# An antibody Fv against a Bradyrhizobium DUF5753 domain-containing protein

The site on this DUF5753 domain-containing protein from Bradyrhizobium posed a problem of mixed chemistry. Acidic side chains sat close to arginines, so a charge that suited one residue risked repelling its neighbor. Nearby, a strand offered backbone hydrogen bonds and a helix presented surface for packing.

The target sequence was: MIIECFGGGIVRLGEPLDFRRFKLVLHADAAPGTEAWPGITLLDDRDALVSIDLVPTLAGRPDDAGWDQRYAEMVDKAREHGWIDAERHAIRAHVERMS

The starting Fv was: VH: QVQLQQSGPRLVRPSQTLSLTCAISGDSVNSSNVAWSWIRQSPSRGLEWLGRTILLTKWTNDYAVSVKSRITVNPDTSRNQFTLQLNSVTPEDTALYYCARERFRPNSFPTYVDYWGQGTLVTVSS VL: QSALTQPASVSGSPGQSITISCTGTSSDVGWIDGVSWYQQHPDKAPKVLLYEATKRPSGVSSRFSGSKSGNTASLTISGLQAEDQADYHCSSNDDNDLYVFGGGTKLTVL

Modelled complex:
């Protein structure tokens, strides 16, 4: 599952049926020094926090039956591995930049 | 550099318990984002993953369905090692046994094996 | 027996490129993105070549590359060398995160 950040503050959900990987991709038109994406905190050039509640609201989310349950299960696994920031209610994601 | 050193018997009789030990150097058995696993290899089945132990909120085990009723993988934090116990062995359990470290990438659930022990050939025979 | 199907053998000549396939039966699209590849020389433990379908660990030659298409992951070895003669294994995590290996492929360099 990919959180795709574009220029103009646009966020989309890529590979939405892949519950086994969670990463953030900054597309080539994204300018993290001068713009922000609601529900996303860039910690540094390698790591970000993505709001747990943001993800189901993103464009690209399928109307597939059972998606919400599978997403909740993915979050529970991430919590077991220490990949949840409980204070911010967010999933830690590694950041990849398209160039 | 991580190294995995195996020890244990090379001959086990049918119906007995196979027990192997894997000593870890260059890492800790309670390290985050890794799991400690056993894999065996035979001419008839190729590589076969048996199970893992992993420290999450507590020690958790995952076992292959084929051996789930007979296998135990245990960490030993005081000796920095982990063990395999496989109960009620038959000649079909004859194989080359490896201990291994599985690596989780942070924020990625799939694993891969980045370090392997030297292997121990275990023969199950009368 | 294995959920991951590999050809039993492949062969190539020095300097050629060869490809080894790994085909899954799972409908979970995530399994193909989690594919790893291992090289195993006779009497030695396997060594990881690729993880997450296409990523190389530090120290692995760029002659080894991975790809995916549909329900098939592939390992490509370019500029084939005599030392590449070995067994090659694919692996992934199943729908329950249990680890699984393919049946293995013996590569012969002619």
């Amino acid at each position: 599952m990919i959180i795709e950040c574009f220029g103009g503050g646009i966020v989309r959900l890529g590979e939405p049926l892949d519950f086994r990987r969670f990463k953030l991709v900054l597309h080539a038109d994204a300018a993290p020094g001068t713009e922000a994406w609601p529900g996303i905190t860039l910690l540094d050039d390698r790591d970000a926090l993505v709001s747990i509640d943001l993800v189901p609201t993103l464009a690209g989310r399928p109307d597939d039956a059972g998606w919400d349950q599978r997403y909740a299960e993915m979050v529970d696994k991430a919590r077991e591995h220490g990949w949840i920031d409980a204070e911010r209610h967010a999933i830690r994601a590694h950041v990849e930049r398209m160039s | 550099q991580v190294q995995l050193q195996q020890s244990g018997p090379r001959l086990v009789r049918p119906s007995q318990t196979l027990s192997l030990t894997c000593a870890i150097s260059g890492d800790s058995v309670n390290s985050s984002n890794v799991a400690w696993s056993w894999i065996r290899q035979s001419p008839s089945r190729g590589l076969e993953w048996l199970g893992r132990t992993i420290l999450l909120t507590k020690w958790t085990n995952d076992y292959a369905v084929s051996v789930k009723s007979r296998i135990t993988v245990n960490p030993d934090t005081s000796r920095n090692q982990f063990t395999l116990q496989l109960n009620s062995v038959t000649p079909e359990d004859t194989a080359l046994y490896y201990c291994a470290r599985e690596r989780f990438r942070p924020n990625s659930f799939p694993t891969y094996v980045d370090y392997w022990g030297q292997g121990t050939l275990v023969t199950v025979s009368s | 027996q294995s959920a991951l199907t590999q050809p039993a053998s492949v062969s190539g000549s020095p300097g050629q490129s060869i490809t080894i396939s790994c085909t899954g039966t799972s409908s979970d699209v995530g399994w193909i993105d989690g594919v790893s590849w291992y090289q195993q020389h006779p009497d030695k433990a396997p060594k990881v070549l690729l993880y997450e379908a296409t990523k190389r660990p530090s120290g692995v030659s760029s002659r080894f590359s991975g790809s995916k298409s549909g329900n098939t992951a592939s390992l490509t070895i370019s500029g084939l060398q005599a030392e590449d003669q070995a067994d090659y294994h694919c692996s992934s995590n199943d729908d329950n995160d249990l680890y699984v290996f393919g049946g293995g492929t013996k590569l012969t360099v002619l």

Nothing here was measured: the structures were predicted, and every judgment about binding was inferred from them. Numbering runs sequentially along each chain. Antibody residues carry the label VH or VL, and unlabelled residues belong to the target.

In the starting model, VH Asn107 and VH Phe109 of CDR-H3 paired their backbones with Phe22 and Arg20, respectively. The ring of VH Phe109 lay against Met74, Lys77, Ala78, His81 and Trp83, while acidic VL residues formed salt bridges to Arg20, Arg21 and Lys77.

## CDR-H3 and CDR-L1 along the strands and charged loop

The first candidate combined two swaps, VH arginine 105 to tyrosine and VL glycine 34 to tyrosine, and was predicted to bind more tightly than the start. In CDR-H3, the arginine had only grazed Trp83 and His94, whereas the tyrosine rested against His94. In CDR-L1, the glycine had made no lasting contact, but its replacement hydrogen-bonded to Asp18 and packed against Arg21.

Other contacts shifted too: VH Pro106 reached Arg92, for instance, and VH Asn33 lost its hydrogen bond to Trp83. This comparison could not separate the swaps, and both were carried forward into the template, the best design so far.

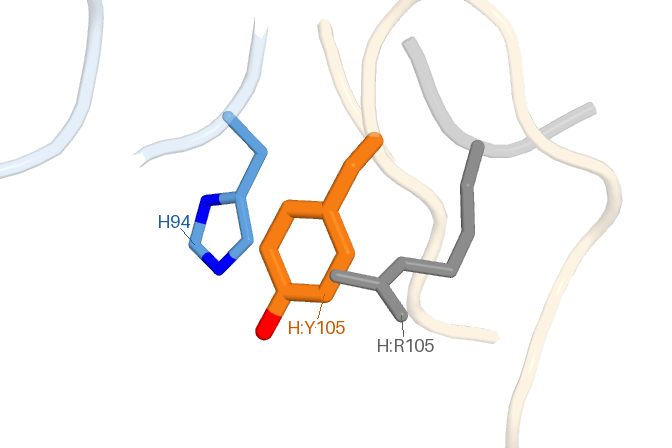
VH arginine 105 to tyrosine beside His94, with the old side chain in gray, the new one in orange and the target in blue. Each close-up shows one of several predicted models, with close polar atoms joined by dashes; a bond that most other predictions lack is treated as absent in the text.

With VL aspartate 33 to asparagine, the modelled interface improved, and this candidate became the template. The aspartate had formed a salt bridge to Arg21 in the starting model, but it also sat near the like charge of Glu15. Asparagine kept roughly the same shape and only brushed Glu15, Asp18 and Arg21, so relief of repulsion seemed the likeliest explanation.

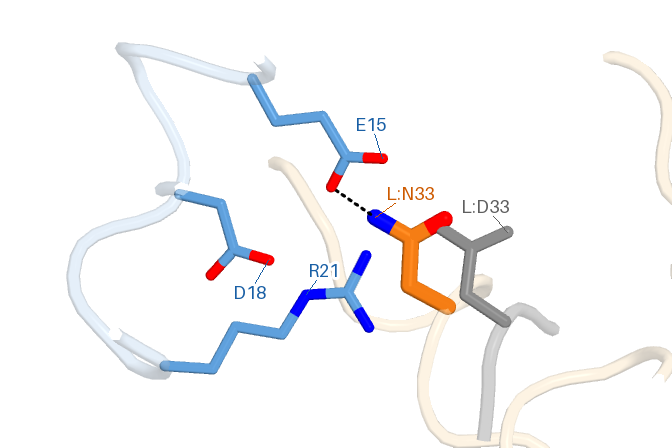
VL aspartate 33 to asparagine, shown with Glu15, Asp18 and Arg21.

VH serine 108 to arginine was predicted to be strongly deleterious and was discarded. The serine lay between the two backbone-pairing residues of CDR-H3, in light contact with Arg20 and Arg21. The arginine candidate could not be placed reliably on the target, leaving no new contacts to interpret. A long cation beside two target arginines plausibly brought both crowding and repulsion.

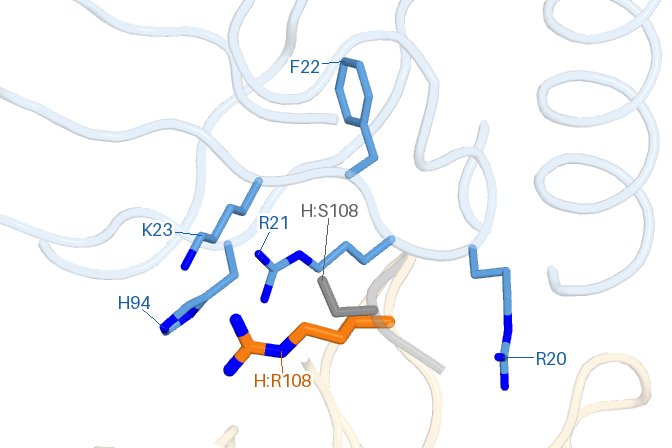
VH serine 108 to arginine, shown with Arg20, Arg21, Phe22, Lys23 and His94.

## The VL loops around Glu15 to Arg21

Changing VL asparagine 33 to serine was predicted to be neutral, and the template kept its asparagine. The shorter serine retained only a glancing contact with Arg21. The faint contacts with Glu15 and Asp18 had apparently contributed little.

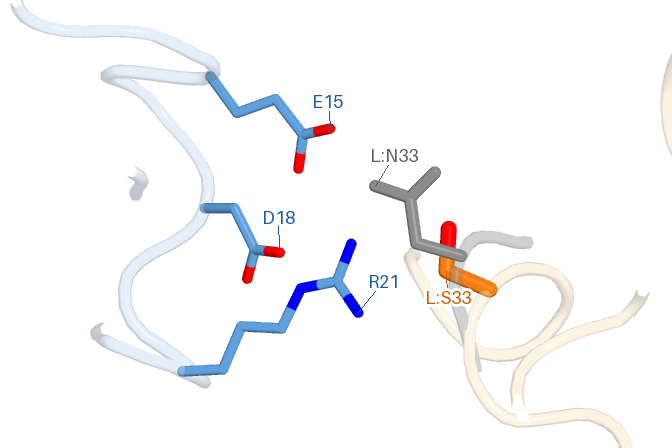
VL asparagine 33 to serine, shown with Glu15, Asp18 and Arg21.

VL tyrosine 99 to isoleucine, in CDR-L3, performed about as well as the template in silico and was not kept. Neither side chain engaged the target consistently. Elsewhere, VH Ser108 settled against Arg21 and VH Phe109 regained its backbone pairing with Arg20, without evident benefit.

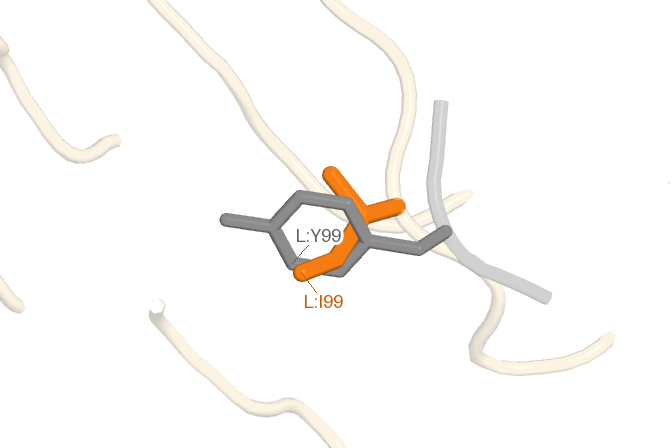
VL tyrosine 99 to isoleucine, with no target residue near enough to draw.

The swap of VL asparagine 33 to lysine left predicted binding essentially unchanged, so the template stood. Lysine replaced the asparagine's light contacts with a salt bridge to Glu15. However, VH Phe109 lost its packing against His81 and Trp83, as did VL Tyr34 against Arg20. Those losses may have offset the new ion pair, or the pair may have been worth little in competition with water.

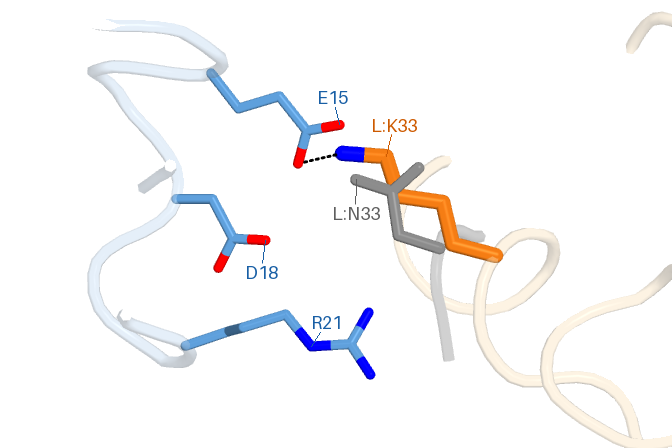
VL asparagine 33 to lysine, shown with Glu15, Asp18 and Arg21.

VL glycine 30 to asparagine was predicted to be harmless but no help, and glycine stayed. This CDR-L1 position had made no persistent contact, whereas asparagine hydrogen-bonded to the Leu17 backbone and leaned on Asp18. An amide must shed water to form such a bond, which may have cancelled the gain.

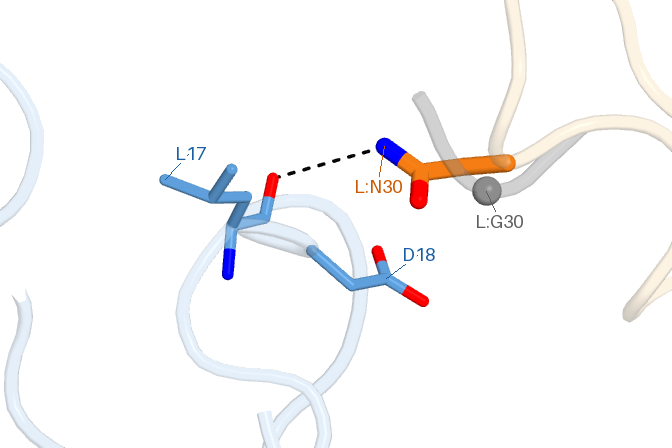
VL glycine 30 to asparagine, shown with Leu17 and Asp18.

In the same loop, VL aspartate 28 to glycine was also predicted to be neutral and was not adopted. The aspartate had only skimmed Arg20, and glycine made no regular contact, so there seemed to be little to lose in this template.

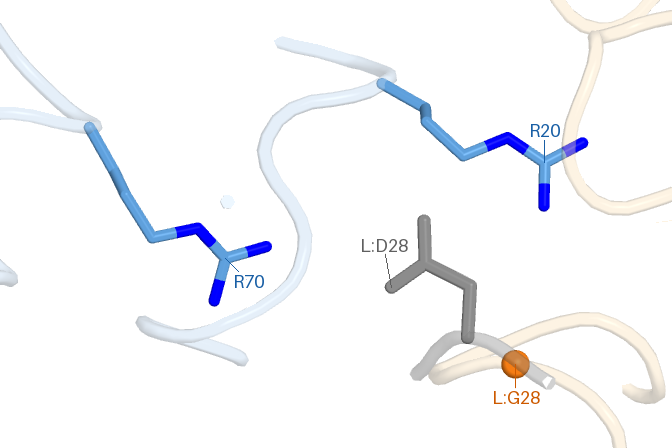
VL aspartate 28 to glycine, shown with Arg20 and Arg70.

## CDR-H3 and CDR-L3

After VH arginine 103 to serine, the modelled interface was about as good as before, and the template was retained. Neither residue held on to the target from this early position in CDR-H3. Packing of VH Ser108 on Arg21 and the backbone bond from VH Phe109 to Arg20 appeared again, and again made no clear difference.

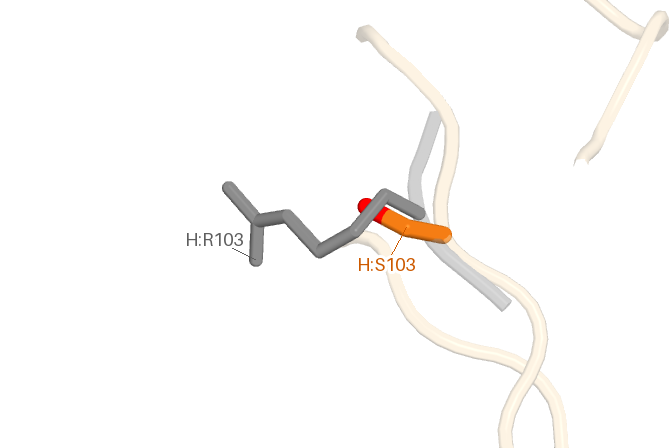
VH arginine 103 to serine, with no target residue close enough to show.

VL aspartate 94 to proline roughly matched the template in silico and was set aside. The aspartate's backbone had hydrogen-bonded to Arg20, which proline only just reached. Its CDR-L3 neighbor VL Asp97 lost salt bridges to Arg20 and Lys77, while VH Phe109 gained the backbone bond to Arg20. These CDR-L3 contacts therefore looked dispensable, or at least replaceable.

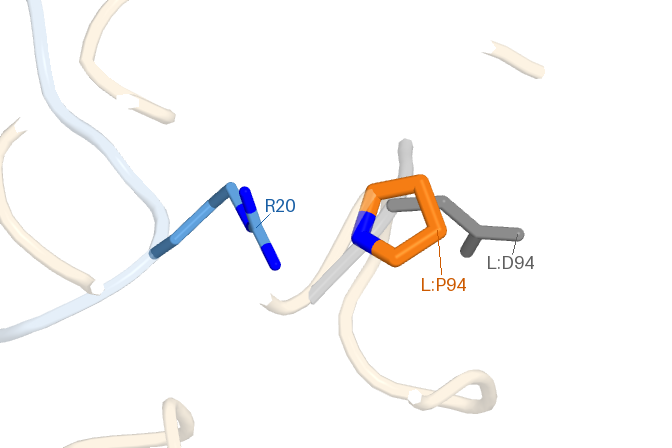
VL aspartate 94 to proline, shown with Arg20.

A candidate pairing VH serine 108 to glycine with VL aspartate 94 to asparagine was predicted to bind more weakly, and neither swap was kept. VL Asn94 preserved the backbone bond to Arg20. VH Gly108, like the serine, lay lightly against Arg20 and Arg21, and it also grazed Trp83, while VH Phe109 lost its packing on that tryptophan. Glycine may have loosened CDR-H3, but the two swaps were not tested separately.

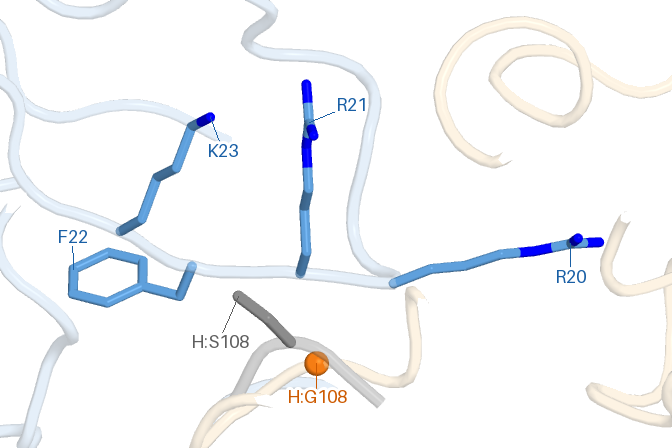
VH serine 108 to glycine, shown with Arg20, Arg21, Phe22 and Lys23.

Reverting VH tyrosine 105 to arginine gave a candidate that far outperformed the template in silico and replaced it. The tyrosine had rested on His94, whereas the arginine found no stable partner. Around it, VH Leu56, VH Phe104 and VH Pro106 all left Trp83 and gained packing against Glu80, His81 and His94, respectively.

The VH loops may have seated better without the tyrosine, although the contacts did not readily explain so large an effect. The result also suggested that the first candidate had owed its advantage to VL Tyr34.

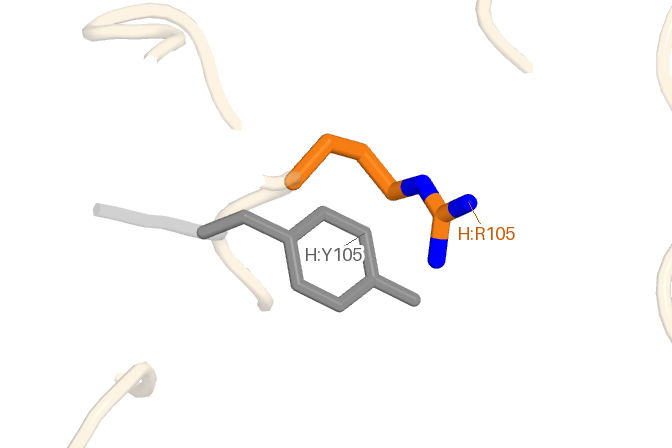
VH tyrosine 105 to arginine, with the old binder laid onto the new pose and no target residue near enough to draw.

## VL position 34 facing Asp18, Arg20 and Arg21

VL tyrosine 34 to aspartate was predicted to be harmful and was dropped. In the template, the tyrosine hydrogen-bonded to Asp18 and Arg21 and packed against both, as well as Arg20. Aspartate made salt bridges to the two arginines instead, and the backbone of VL Val29 lost its hydrogen bond to Arg20. Charge pairing apparently could not replace the ring's broad contact, perhaps partly because Asp18 was so near.

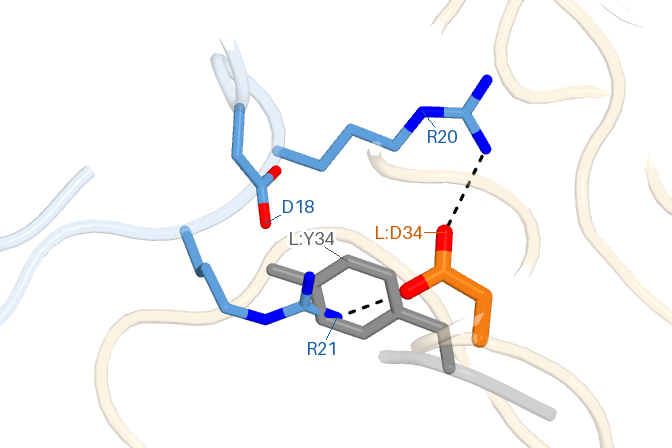
VL tyrosine 34 to aspartate, shown with Asp18, Arg20 and Arg21.

With VL tyrosine 34 to glycine, the modelled interface deteriorated sharply, so tyrosine remained. Only a faint contact with Arg21 survived at this position. The VL Val29 bond was lost, along with packing of VH Leu56 on Glu80 and VH Phe109 on Met74, and a salt bridge from VL Lys55 to Glu96 did not compensate. The tyrosine thus seemed to help position both chains.

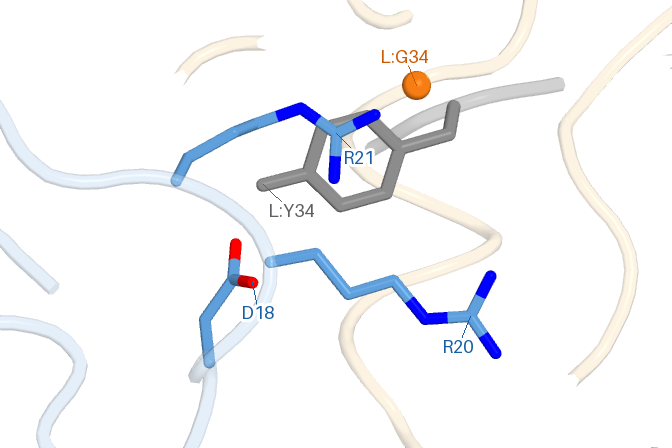
VL tyrosine 34 to glycine, shown with Asp18, Arg20 and Arg21.

VL tyrosine 34 to tryptophan underperformed in silico and was not carried forward. The indole still lay against Arg20 and Arg21, as aromatic rings often do with arginine. It lacked the tyrosine's hydrogen bonds to Asp18 and Arg21, however, and the VL Val29 bond disappeared again. A ring alone appeared to do only part of the job.

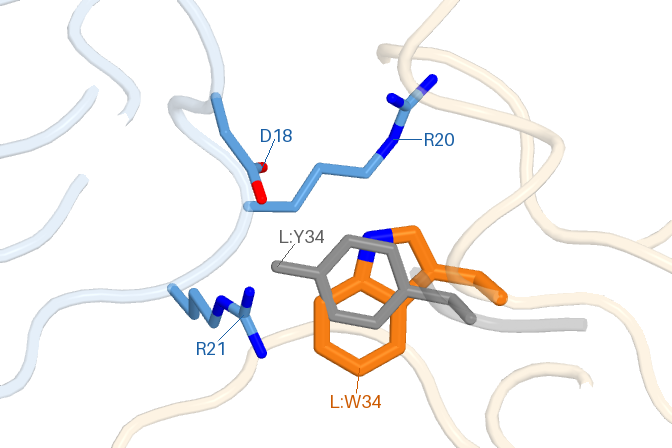
VL tyrosine 34 to tryptophan, shown with Asp18, Arg20 and Arg21.

The candidate carrying VL tyrosine 34 to glutamine was predicted to bind much more weakly, leaving the template unchanged. Despite its polar amide, glutamine made no sustained contact, and the VL Val29 bond was absent. VL Asp28 now paired with Arg70, VL Asn33 packed against Arg21, and VL Lys68 approached that arginine's like charge, suggesting that VL had shifted. Across this position, replacements that still engaged Arg20 and Arg21 cost less than those that let go.

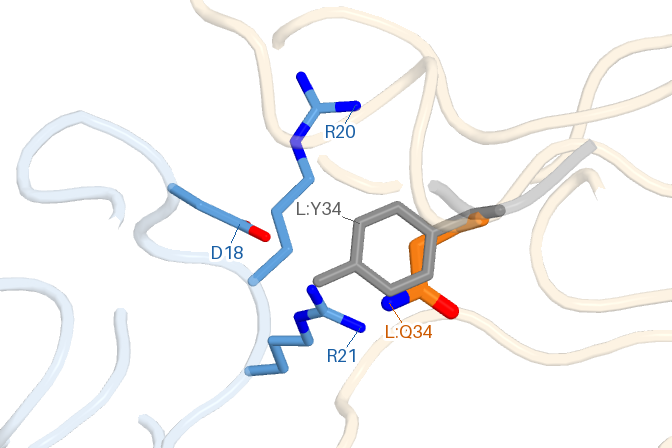
VL tyrosine 34 to glutamine, shown with Asp18, Arg20 and Arg21.

## The whole interface

The best design overall was the template obtained on restoring VH Arg105. It differed from the start only by VL aspartate 33 to asparagine and VL glycine 34 to tyrosine, yet it was predicted to bind far more tightly, with a confidently modelled interface.

Its sequence was: VH: QVQLQQSGPRLVRPSQTLSLTCAISGDSVNSSNVAWSWIRQSPSRGLEWLGRTILLTKWTNDYAVSVKSRITVNPDTSRNQFTLQLNSVTPEDTALYYCARERFRPNSFPTYVDYWGQGTLVTVSS VL: QSALTQPASVSGSPGQSITISCTGTSSDVGWINYVSWYQQHPDKAPKVLLYEATKRPSGVSSRFSGSKSGNTASLTISGLQAEDQADYHCSSNDDNDLYVFGGGTKLTVL

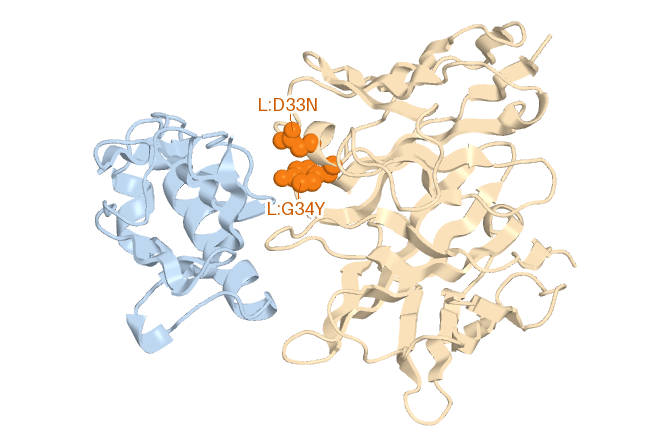
The final complex, with the target in pale blue, the binder in pale orange and the side chains that differ from the start as orange spheres.

The predictions favored a CDR-H3 that paired with the target's backbone, with VH Asn107 bonding to Phe22, Arg92 and His94, and VH Phe109 bonding to Arg20 while laying its ring against the helix and Trp83. Neither was swapped, so their importance rested on contacts alone. Between them, serine was the preferred residue at VH 108: arginine was strongly disfavored and glycine remained suspect. At VH 105, arginine was much preferred to tyrosine despite making no lasting contact.

On VL, the models favored tyrosine at position 34, with a ring to meet Arg20 and Arg21 and a hydroxyl for hydrogen bonding beside Asp18. At VL 33 the thing to avoid was a negative charge near Glu15. Asparagine, which hydrogen-bonded to Asp18 in the final model, served about as well as serine or lysine. Extra polar contacts at the rim brought no predicted gain, and salt bridges were no substitute for the tyrosine's combination of packing and hydrogen bonds.